How does a binder grip a patch of beta sheet where greasy side chains lie among amides and hydroxyls? The site on this bacterial DUF2442 domain-containing protein poses that problem: covering its leucine and phenylalanine frees them from water, but covering their polar neighbours costs hydrogen bonds to solvent. The binder is a nanobody, numbered sequentially like the target, without an antibody scheme. All structures and binding effects here are computed predictions, not experimental findings.

The target sequence: MLLEVVSANYLGAYKAFLTFNNGYQATVDLHDTVFHDPRIIFRPLRQPEYFKQFTVKLNTMCWENEADFAPEFLYDLALQQNGQMESGLKQAA

The starting nanobody: QVQLVESGGRLVQTGGSLRLSCAASGDTSNILNDGWFRQAPGKEREFVAAILVRSGKTYYADSVAGRFTISRDNAKNTVALQMNSLKPEDTAIYYCAALVFLSSGTVQYYWGQGTQVTVSS

The two are predicted to dock like this:
């Protein structure tokens, strides 16, 4: 099954609440991704009012200038960013 | 098919509080999360809050974090949004939403008709 982003909601501060077609739901923080990627297509995303206008198109987060992220990249980033925190929360709870 | 009905929107003063409620009916067994969105005049609909049905985890837009609280009564299939410290910028039509996982492997939002919240200065 190909991994797809099926819902994305802006939380502020370059964070989004994502839902994937396998049922995984998590926050992803894209600040460092957007500010440290040198590709010119990502430069407009460094403006918060532009960044927040993403939509789900072609099964992933997409911007009007056709910038996008692969669903697998978003998934792996979300797991990385939430894995230690989720593991610690389950153990502490 | 999920049907959602919001209630509780009204006029309140700045600094006031308001509780919105949403009742879900129909085929509710595959709801992933319930949520609230809002749309101010001349603006696009924006995310406010969500609660995951399975885990009870909550998510909030930064603009409302610390002021709004989403909760769910699983026995009644109702979702509430407690809104405190209201500002004129919170004036909007508030929509209840349910994100449903379909057997096709896709998701679909179901929407209520909205309830008007007006915050006066």
């Amino acid at each position: 099954m190909l991994l797809e982003v099926v819902s994305a909601n802006y939380l502020g501060a370059y964070k989004a609440f994502l839902t994937f077609n396998n049922g995984y739901q998590a926050t992803v923080d894209l600040h460092d991704t957007v500010f440290h990627d040198p590709r010119i297509i990502f430069r407009p995303l460094r403006q918060p009012e532009y960044f927040k206008q993403f939509t789900v198109k072609l099964n992933t987060m997409c911007w009007e200038n056709e910038a996008d992220f692969a669903p697998e990249f978003l998934y792996d980033l979300a797991l990385q960013q939430n894995g230690q925190m989720e593991s610690g929360l389950k153990q502490a709870a | 098919q999920v049907q959602l009905v919001e209630s509780g929107g009204r006029l309140v003063q700045t600094g006031g509080s308001l509780r919105l409620s949403c009742a879900a009916s129909g085929d509710t067994s595959n709801i992933l999360n319930d949520g609230w969105f809002r749309q101010a005049p001349g603006k696009e609909r924006e995310f406010v809050a969500a609660i995951l049905v399975r885990s009870g985890k909550t998510y909030y837009a930064d603009s409302v974090a610390g002021r709004f609280t989403i909760s769910r009564d699983n026995a009644k299939n109702t979702v509430a949004l407690q809104m405190n410290s209201l500002k004129p910028e919170d004036t909007a039509i508030y929509y209840c939403a349910a994100l449903v996982f379909l057997s096709s492997g896709t998701v679909q939002y179901y929407w209520g008709q909205g309830t008007q919240v007006t915050v006066s200065s």

At the start, the binder's framework residues Phe37 and Phe47 rest against target Asn9, and Phe47 also covers target Leu11 and Phe17. Binder Asp62 forms a backbone hydrogen bond with target Leu11 and a salt bridge with target Lys15, and all three CDR loops add contacts. Each step makes its swaps in the template, the best design so far.

What does Tyr59Arg do in CDR2, where the tyrosine lies against target Phe17?

It is predicted to weaken binding greatly, and the nanobody can no longer be placed reliably. A charged guanidinium is probably a poor cover for this hydrophobic spot.

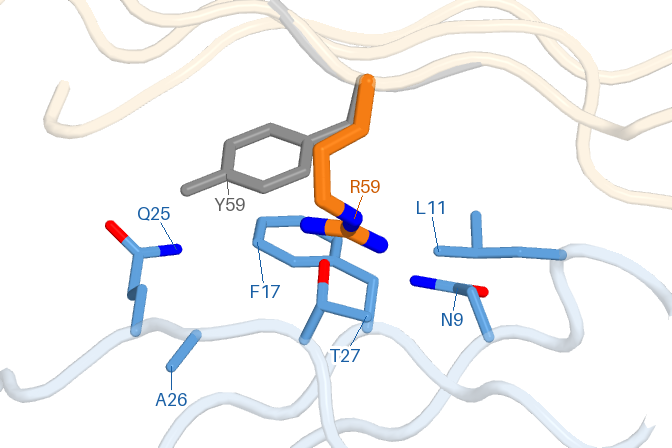
Tyr59Arg overlaid on the template's pose, with the old side chain gray, the new one orange, and target residues including Leu11 and Phe17 blue. Dashes in these pictures mark polar contacts in a single prediction; only those that persist from model to model count as bonds in the text.

How does Asn33Tyr fare in CDR1, where the asparagine hydrogen-bonds to target Gln25?

The predicted effect is strongly negative. No dependable complex emerges, perhaps because the long ring cannot fit where a short amide meets its partner.

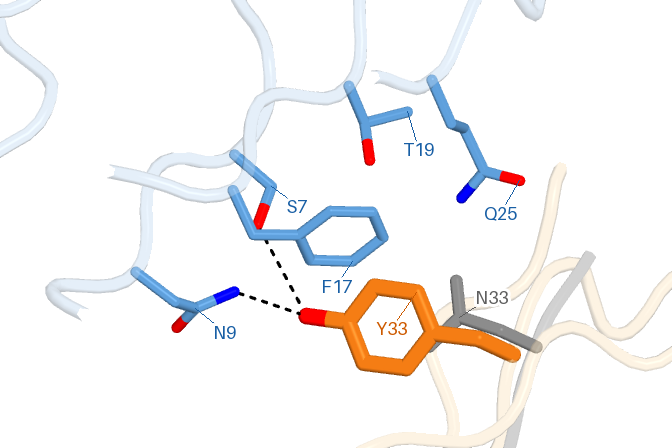
Asn33Tyr beside target Phe17, Thr19 and Gln25.

What follows from Val107Ala, at a CDR3 residue that touches target Val6?

This swap is predicted to be advantageous, and it enters the template. Alanine still reaches target Val6, which suggests that a methyl group is enough here and that valine's branches are surplus bulk.

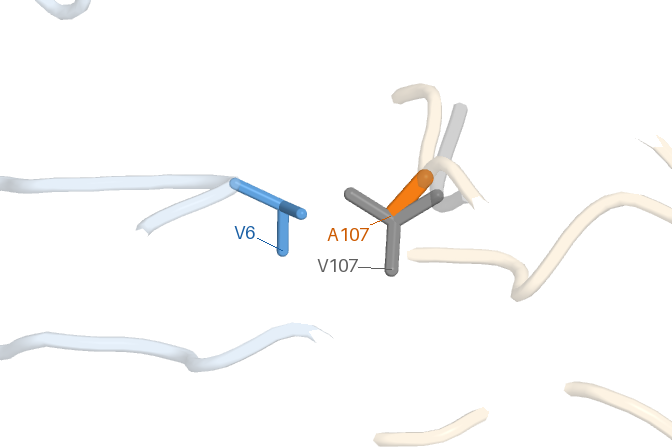
Val107Ala next to target Val6.

Binder Tyr109, in CDR3, hydrogen-bonds to target Asn9, so what comes of Tyr109Phe?

The variant is predicted to bind far worse, and its position on the target becomes uncertain. Since only the hydroxyl is removed, its hydrogen bond is probably an important anchor.

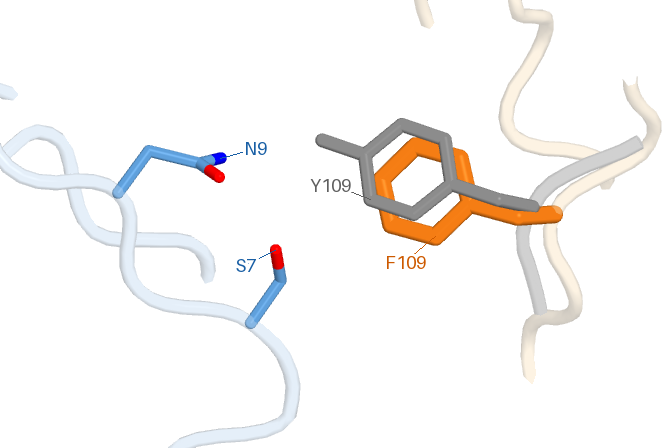
Tyr109Phe overlaid on the template's pose, near target Ser7 and Asn9.

What happens when Tyr59Gln replaces the ring lying against target Phe17 with an amide?

This step is predicted to be very damaging. Glutamine keeps the contact and adds a hydrogen bond to target Thr27, but that bond apparently cannot repay the loss of nonpolar surface.

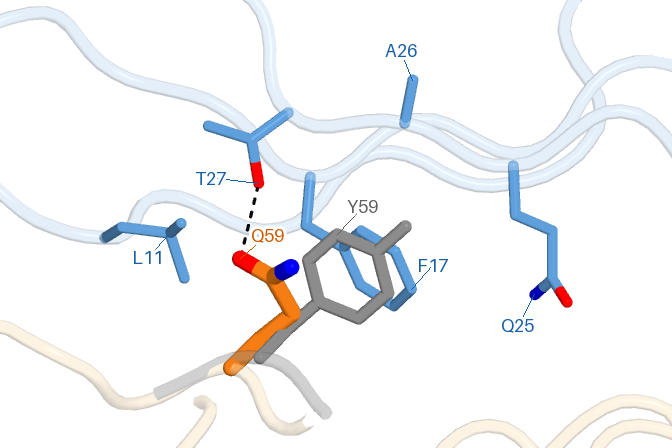
Tyr59Gln with target Leu11, Phe17 and Thr27.

How does Leu32Phe/Ala107Leu perform, when the CDR1 leucine only grazes target Thr19 and Gln25 and the alanine sits against target Val6?

Together the swaps are predicted to weaken binding sharply. Binder Phe32 settles against target Gly23, while binder Leu107 merely brushes target Val6, Thr19, Phe20 and Gly23, and binder Phe101 loses its contact with target Asn21. The added bulk may displace CDR3, though neither swap can be blamed alone.

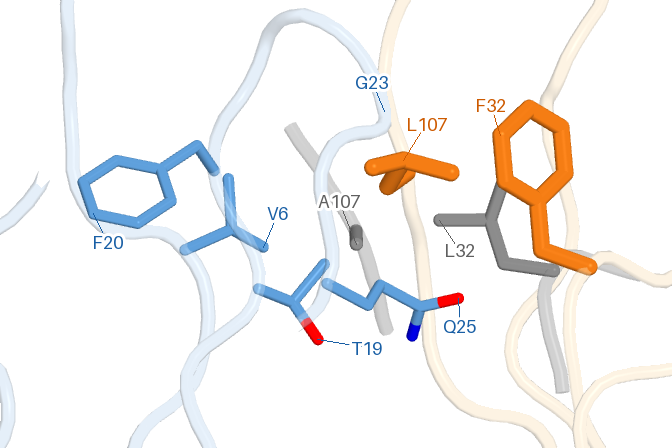
Leu32Phe/Ala107Leu among target Val6, Thr19, Gly23 and Gln25.

What about Asn33Leu, which puts a similarly sized hydrocarbon in place of the amide bonded to target Gln25?

The predicted effect is heavily negative, with no trustworthy binding arrangement. Taken with the tyrosine result, this suggests that the position needs both compactness and hydrogen bonding.

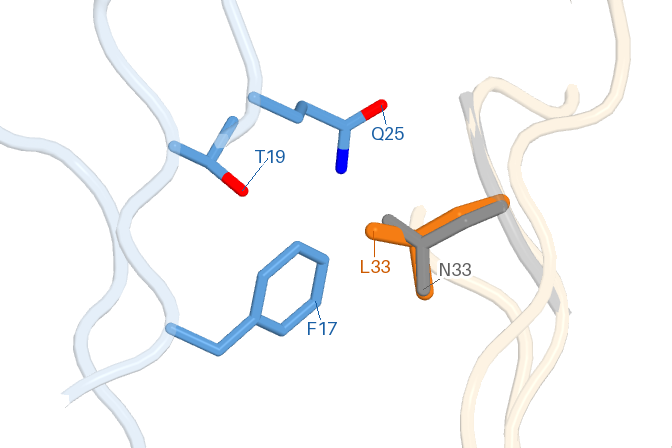
Asn33Leu overlaid on the template's pose, by target Phe17, Thr19 and Gln25.

How does a different polar ring, Tyr109His, compare with the tyrosine bonded to target Asn9?

It is predicted to bind worse. Histidine loses that bond and only skims target Ser7, probably because it is too short to reach where the tyrosine hydroxyl does.

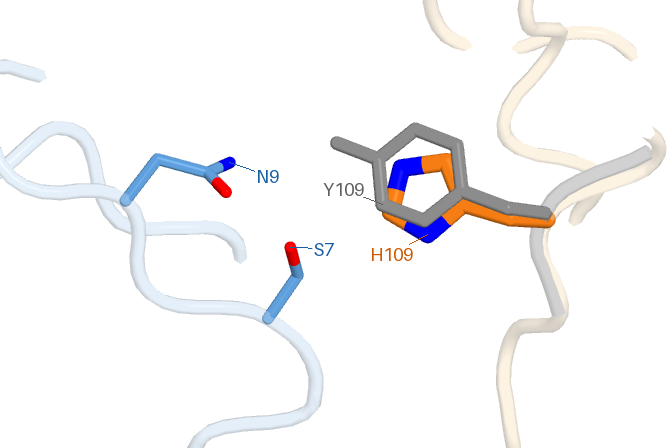
Tyr109His facing target Ser7 and Asn9.

What does the isomer swap Leu99Ile do in CDR3, where the leucine rests on target Thr19?

It is predicted to be highly damaging. Isoleucine keeps that contact, but binder Phe47, Asp62 and Phe101 lose their respective interactions with target Phe17, Lys15 and Asn21. Binder Leu32, Tyr59 and Phe101 pick up target Gly23, Leu11 and Asn22, respectively. Branching next to the backbone may shift how the whole nanobody sits.

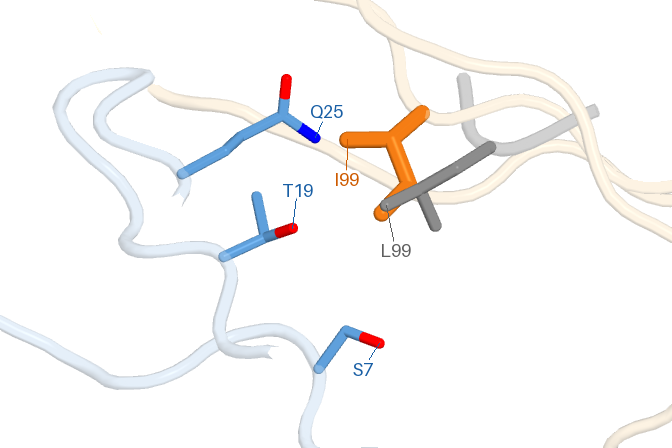
Leu99Ile near target Ser7, Thr19 and Gln25.

And if Tyr59Ile sets an aliphatic side chain where the ring meets target Phe17?

The swap is predicted to strengthen binding, and it joins Ala107 in the template. Isoleucine touches both Leu11 and Phe17 of the target, and binder Asn33 now also lies against Phe17. A compact hydrophobic group seems to suit this patch better than the ring or the polar replacements.

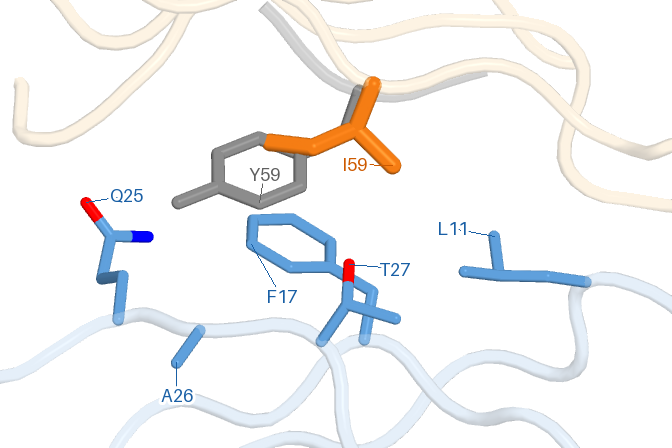
Tyr59Ile beside target Leu11 and Phe17.

What is the effect of Lys57Gln/Phe101Tyr, where the CDR2 lysine just reaches target Asn82 and the CDR3 phenylalanine leans on target Asn21?

The pair is predicted to be tolerated, with essentially no change, so the template stays as it is. Binder Gln57 has no lasting target contact, while Tyr101 keeps the packing against target Asn21 and adds a hydrogen bond to its backbone. That bond may only repay the cost of taking the hydroxyl out of water, or the two swaps may offset each other.

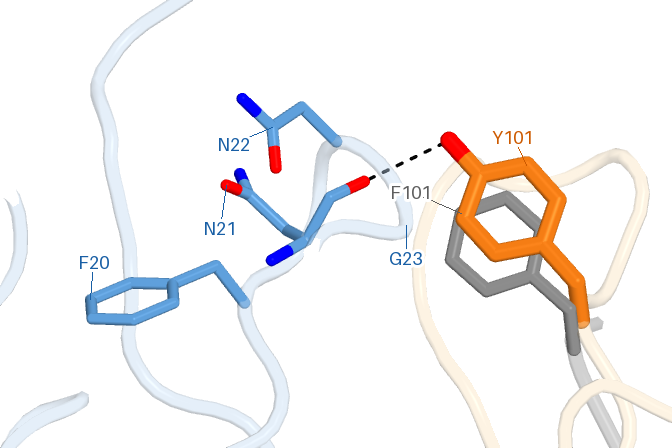
Phe101Tyr with target Phe20, Asn21, Asn22 and Gly23.

Where does Leu99Phe/Gly105Asp lead, given that the leucine contacts target Thr19 and the CDR3 glycine lightly touches target Val6 and Asn21?

Its predicted effect is negative. Binder Phe99 reaches target Val6 as well as Thr19, and binder Asp105 finds no steady partner. The ring may crowd the interface or the loop may miss its flexible glycine, but the contacts do not settle the cause.

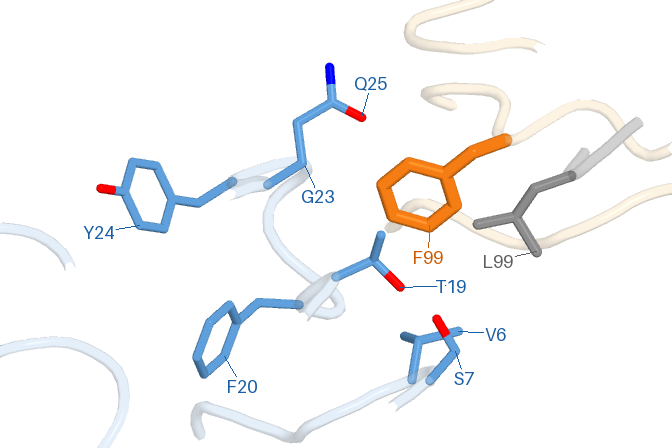
Leu99Phe among target Val6, Ser7 and Thr19.

How about Leu52Tyr/Thr106Phe, with the CDR2 leucine nestled against target Phe17 and Gln25 and the CDR3 threonine grazing target Val6?

This design is predicted to bind much worse, and no reliable placement is found. Either ring could be too large for its space, and their effects cannot be separated.

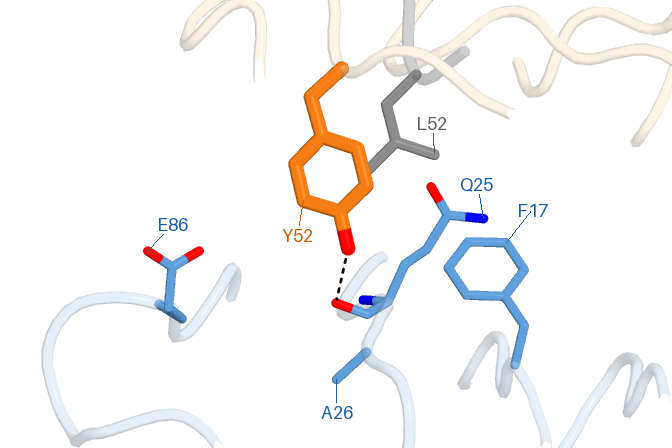
Leu52Tyr near target Phe17 and Gln25.

What if Phe101Glu puts a carboxylate where the ring leans on target Asn21?

The swap is predicted to be severely damaging, leaving the complex ill defined. Glutamate offers less nonpolar surface and is costly to strip of water, which probably makes it unsuitable for this contact.

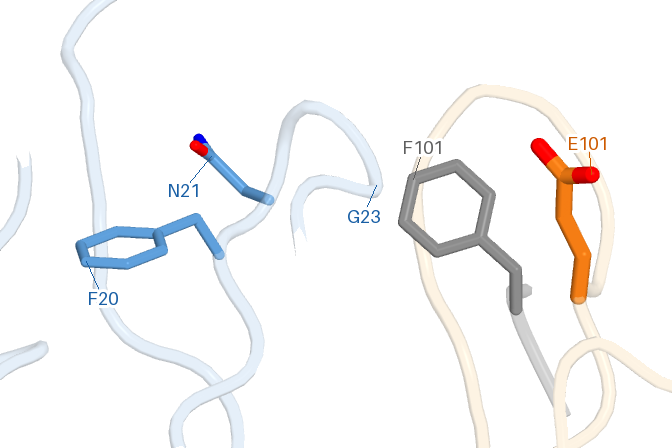
Phe101Glu overlaid on the template's pose, by target Phe20, Asn21 and Gly23.

What does Ser55Gly/Phe101Met bring, changing a CDR2 serine with no steady target contact and that same ring on target Asn21?

The predicted effect is positive, and both swaps pass into the template. Binder Met101 keeps the contact with target Asn21, while Gly55 has no steady partner either. Methionine may mould itself to the surface, or glycine may ease the CDR2 turn, but the unchanged contacts do not explain the gain.

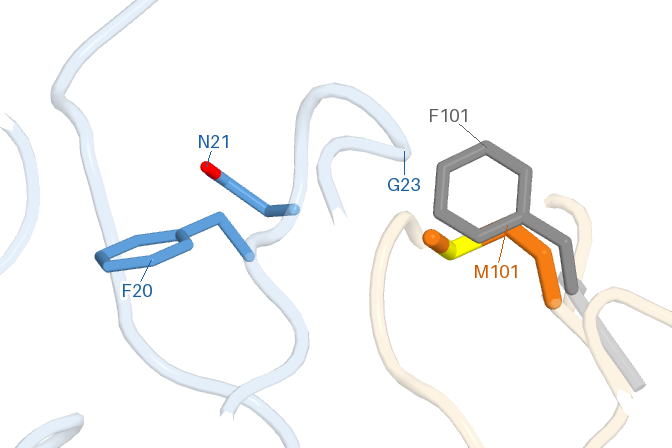
Phe101Met beside target Phe20, Asn21 and Gly23.

Binder Leu32 now has a backbone hydrogen bond with target Gln25, so how does Leu32Gln turn out?

It is predicted to weaken binding greatly. The new glutamine only brushes target Gly23 and Gln25. Binder Asn33 loses its contact with target Phe17 and its bond to Gln25, and binder Met101 leaves target Asn21. The leucine side chain may therefore help to hold the neighbouring loops in place.

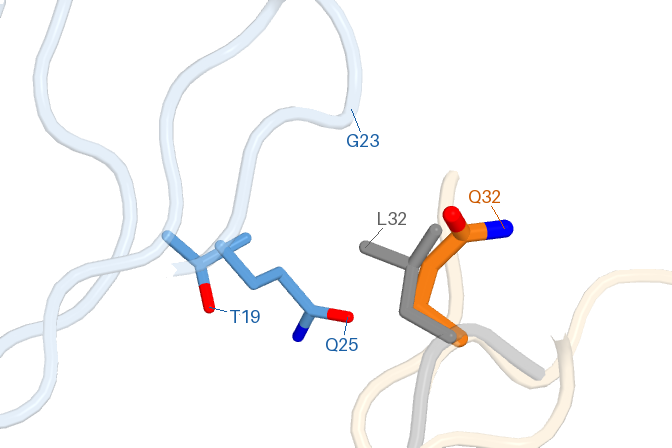
Leu32Gln with target Thr19, Gly23 and Gln25.

What results from Ile59Trp, where the isoleucine spans target Leu11 and Phe17?

The nanobody is predicted to bind far worse, with no convincing fit to the target. The indole is probably too large, so hydrophobicity alone does not seem to satisfy this position.

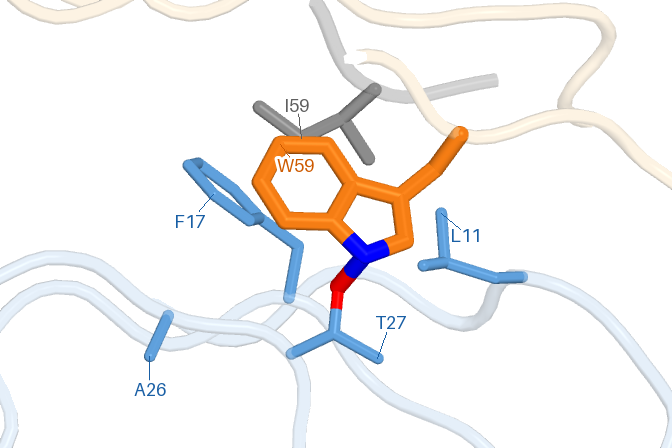
Ile59Trp near target Leu11, Phe17 and Thr27.

How does Leu99Ala play out, now that the leucine touches both Ser7 and Thr19 of the target?

The predicted effect is strongly negative. Alanine makes no steady target contact. Binder Leu32 and Asn33 gain packing against target Gln25, as does binder Ala50 against target Phe17, but the backbone bond between Leu32 and Gln25 is lost. The interface may be resettling around a gap.

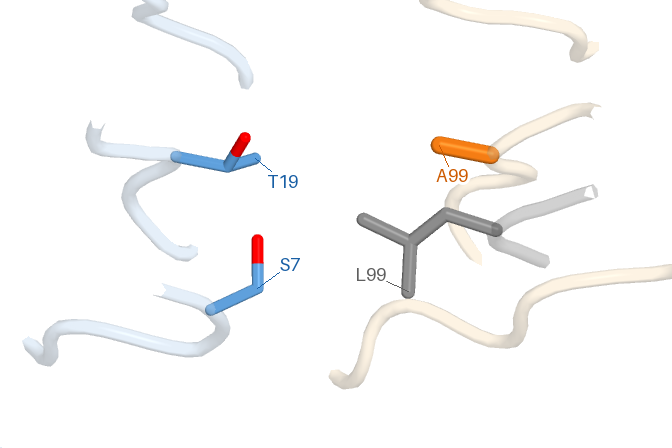
Leu99Ala opposite target Ser7 and Thr19.

What comes of Lys57Val/Leu99Asp, where the lysine skims target Asn82 and the leucine covers target Ser7 and Thr19?

The pair is predicted to be very damaging, and no binding mode can be assigned with confidence. Burying a charge at binder position 99 is a plausible cause, given the other swaps there, though the valine may contribute.

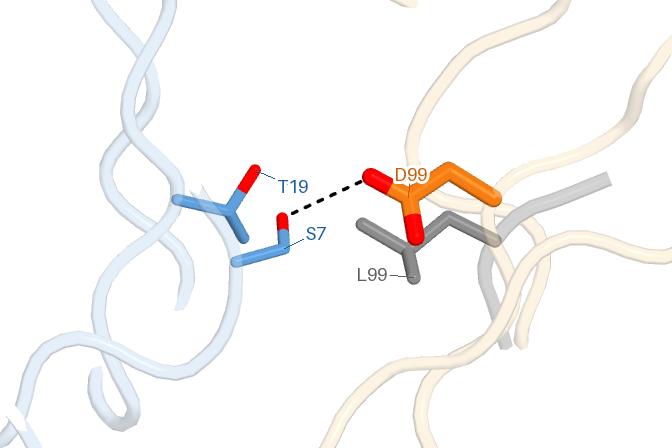
Leu99Asp beside target Ser7 and Thr19.

Which design comes out on top?

It is the template carrying Ser55Gly/Tyr59Ile/Phe101Met/Val107Ala, which is predicted to bind far better than the starting nanobody and has a confidently modelled interface.

Its sequence: QVQLVESGGRLVQTGGSLRLSCAASGDTSNILNDGWFRQAPGKEREFVAAILVRGGKTIYADSVAGRFTISRDNAKNTVALQMNSLKPEDTAIYYCAALVMLSSGTAQYYWGQGTQVTVSS

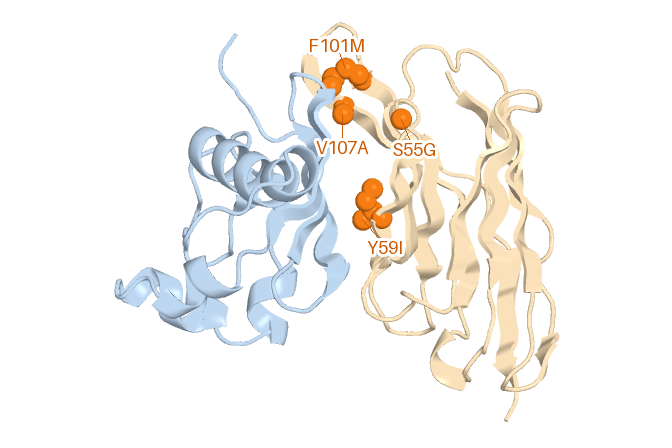
The whole final complex, with the target pale blue, the binder pale orange, and side chains that differ from the start as orange spheres.

What does this target want from a binder?

The predictions favor closely fitted hydrophobic cover for target Leu11 and Phe17, supplied by binder Phe47, Leu52 and Ile59. At position 59, compact isoleucine does better than tyrosine, while arginine, glutamine and tryptophan do much worse. Binder Phe37, Phe47 and Asp62 provide framework contacts in both the starting and final designs, though no swap tests them.

In CDR3, the predictions favor leucine at 99 over target Ser7 and Thr19, a small alanine at 107 against target Val6, and an uncharged, largely nonpolar side chain at 101 against target Asn21. Methionine fills that role in the best design, although its benefit cannot be separated from that of Gly55. They also favor keeping the polar links from binder Asn33 to target Gln25 and from binder Tyr109 to target Asn9, along with binder Leu32 as a likely loop support.

The changes to avoid, by these predictions, are breaking those hydrogen bonds, putting charge at packing positions, reshaping Leu99, and adding large rings where smaller side chains already fit.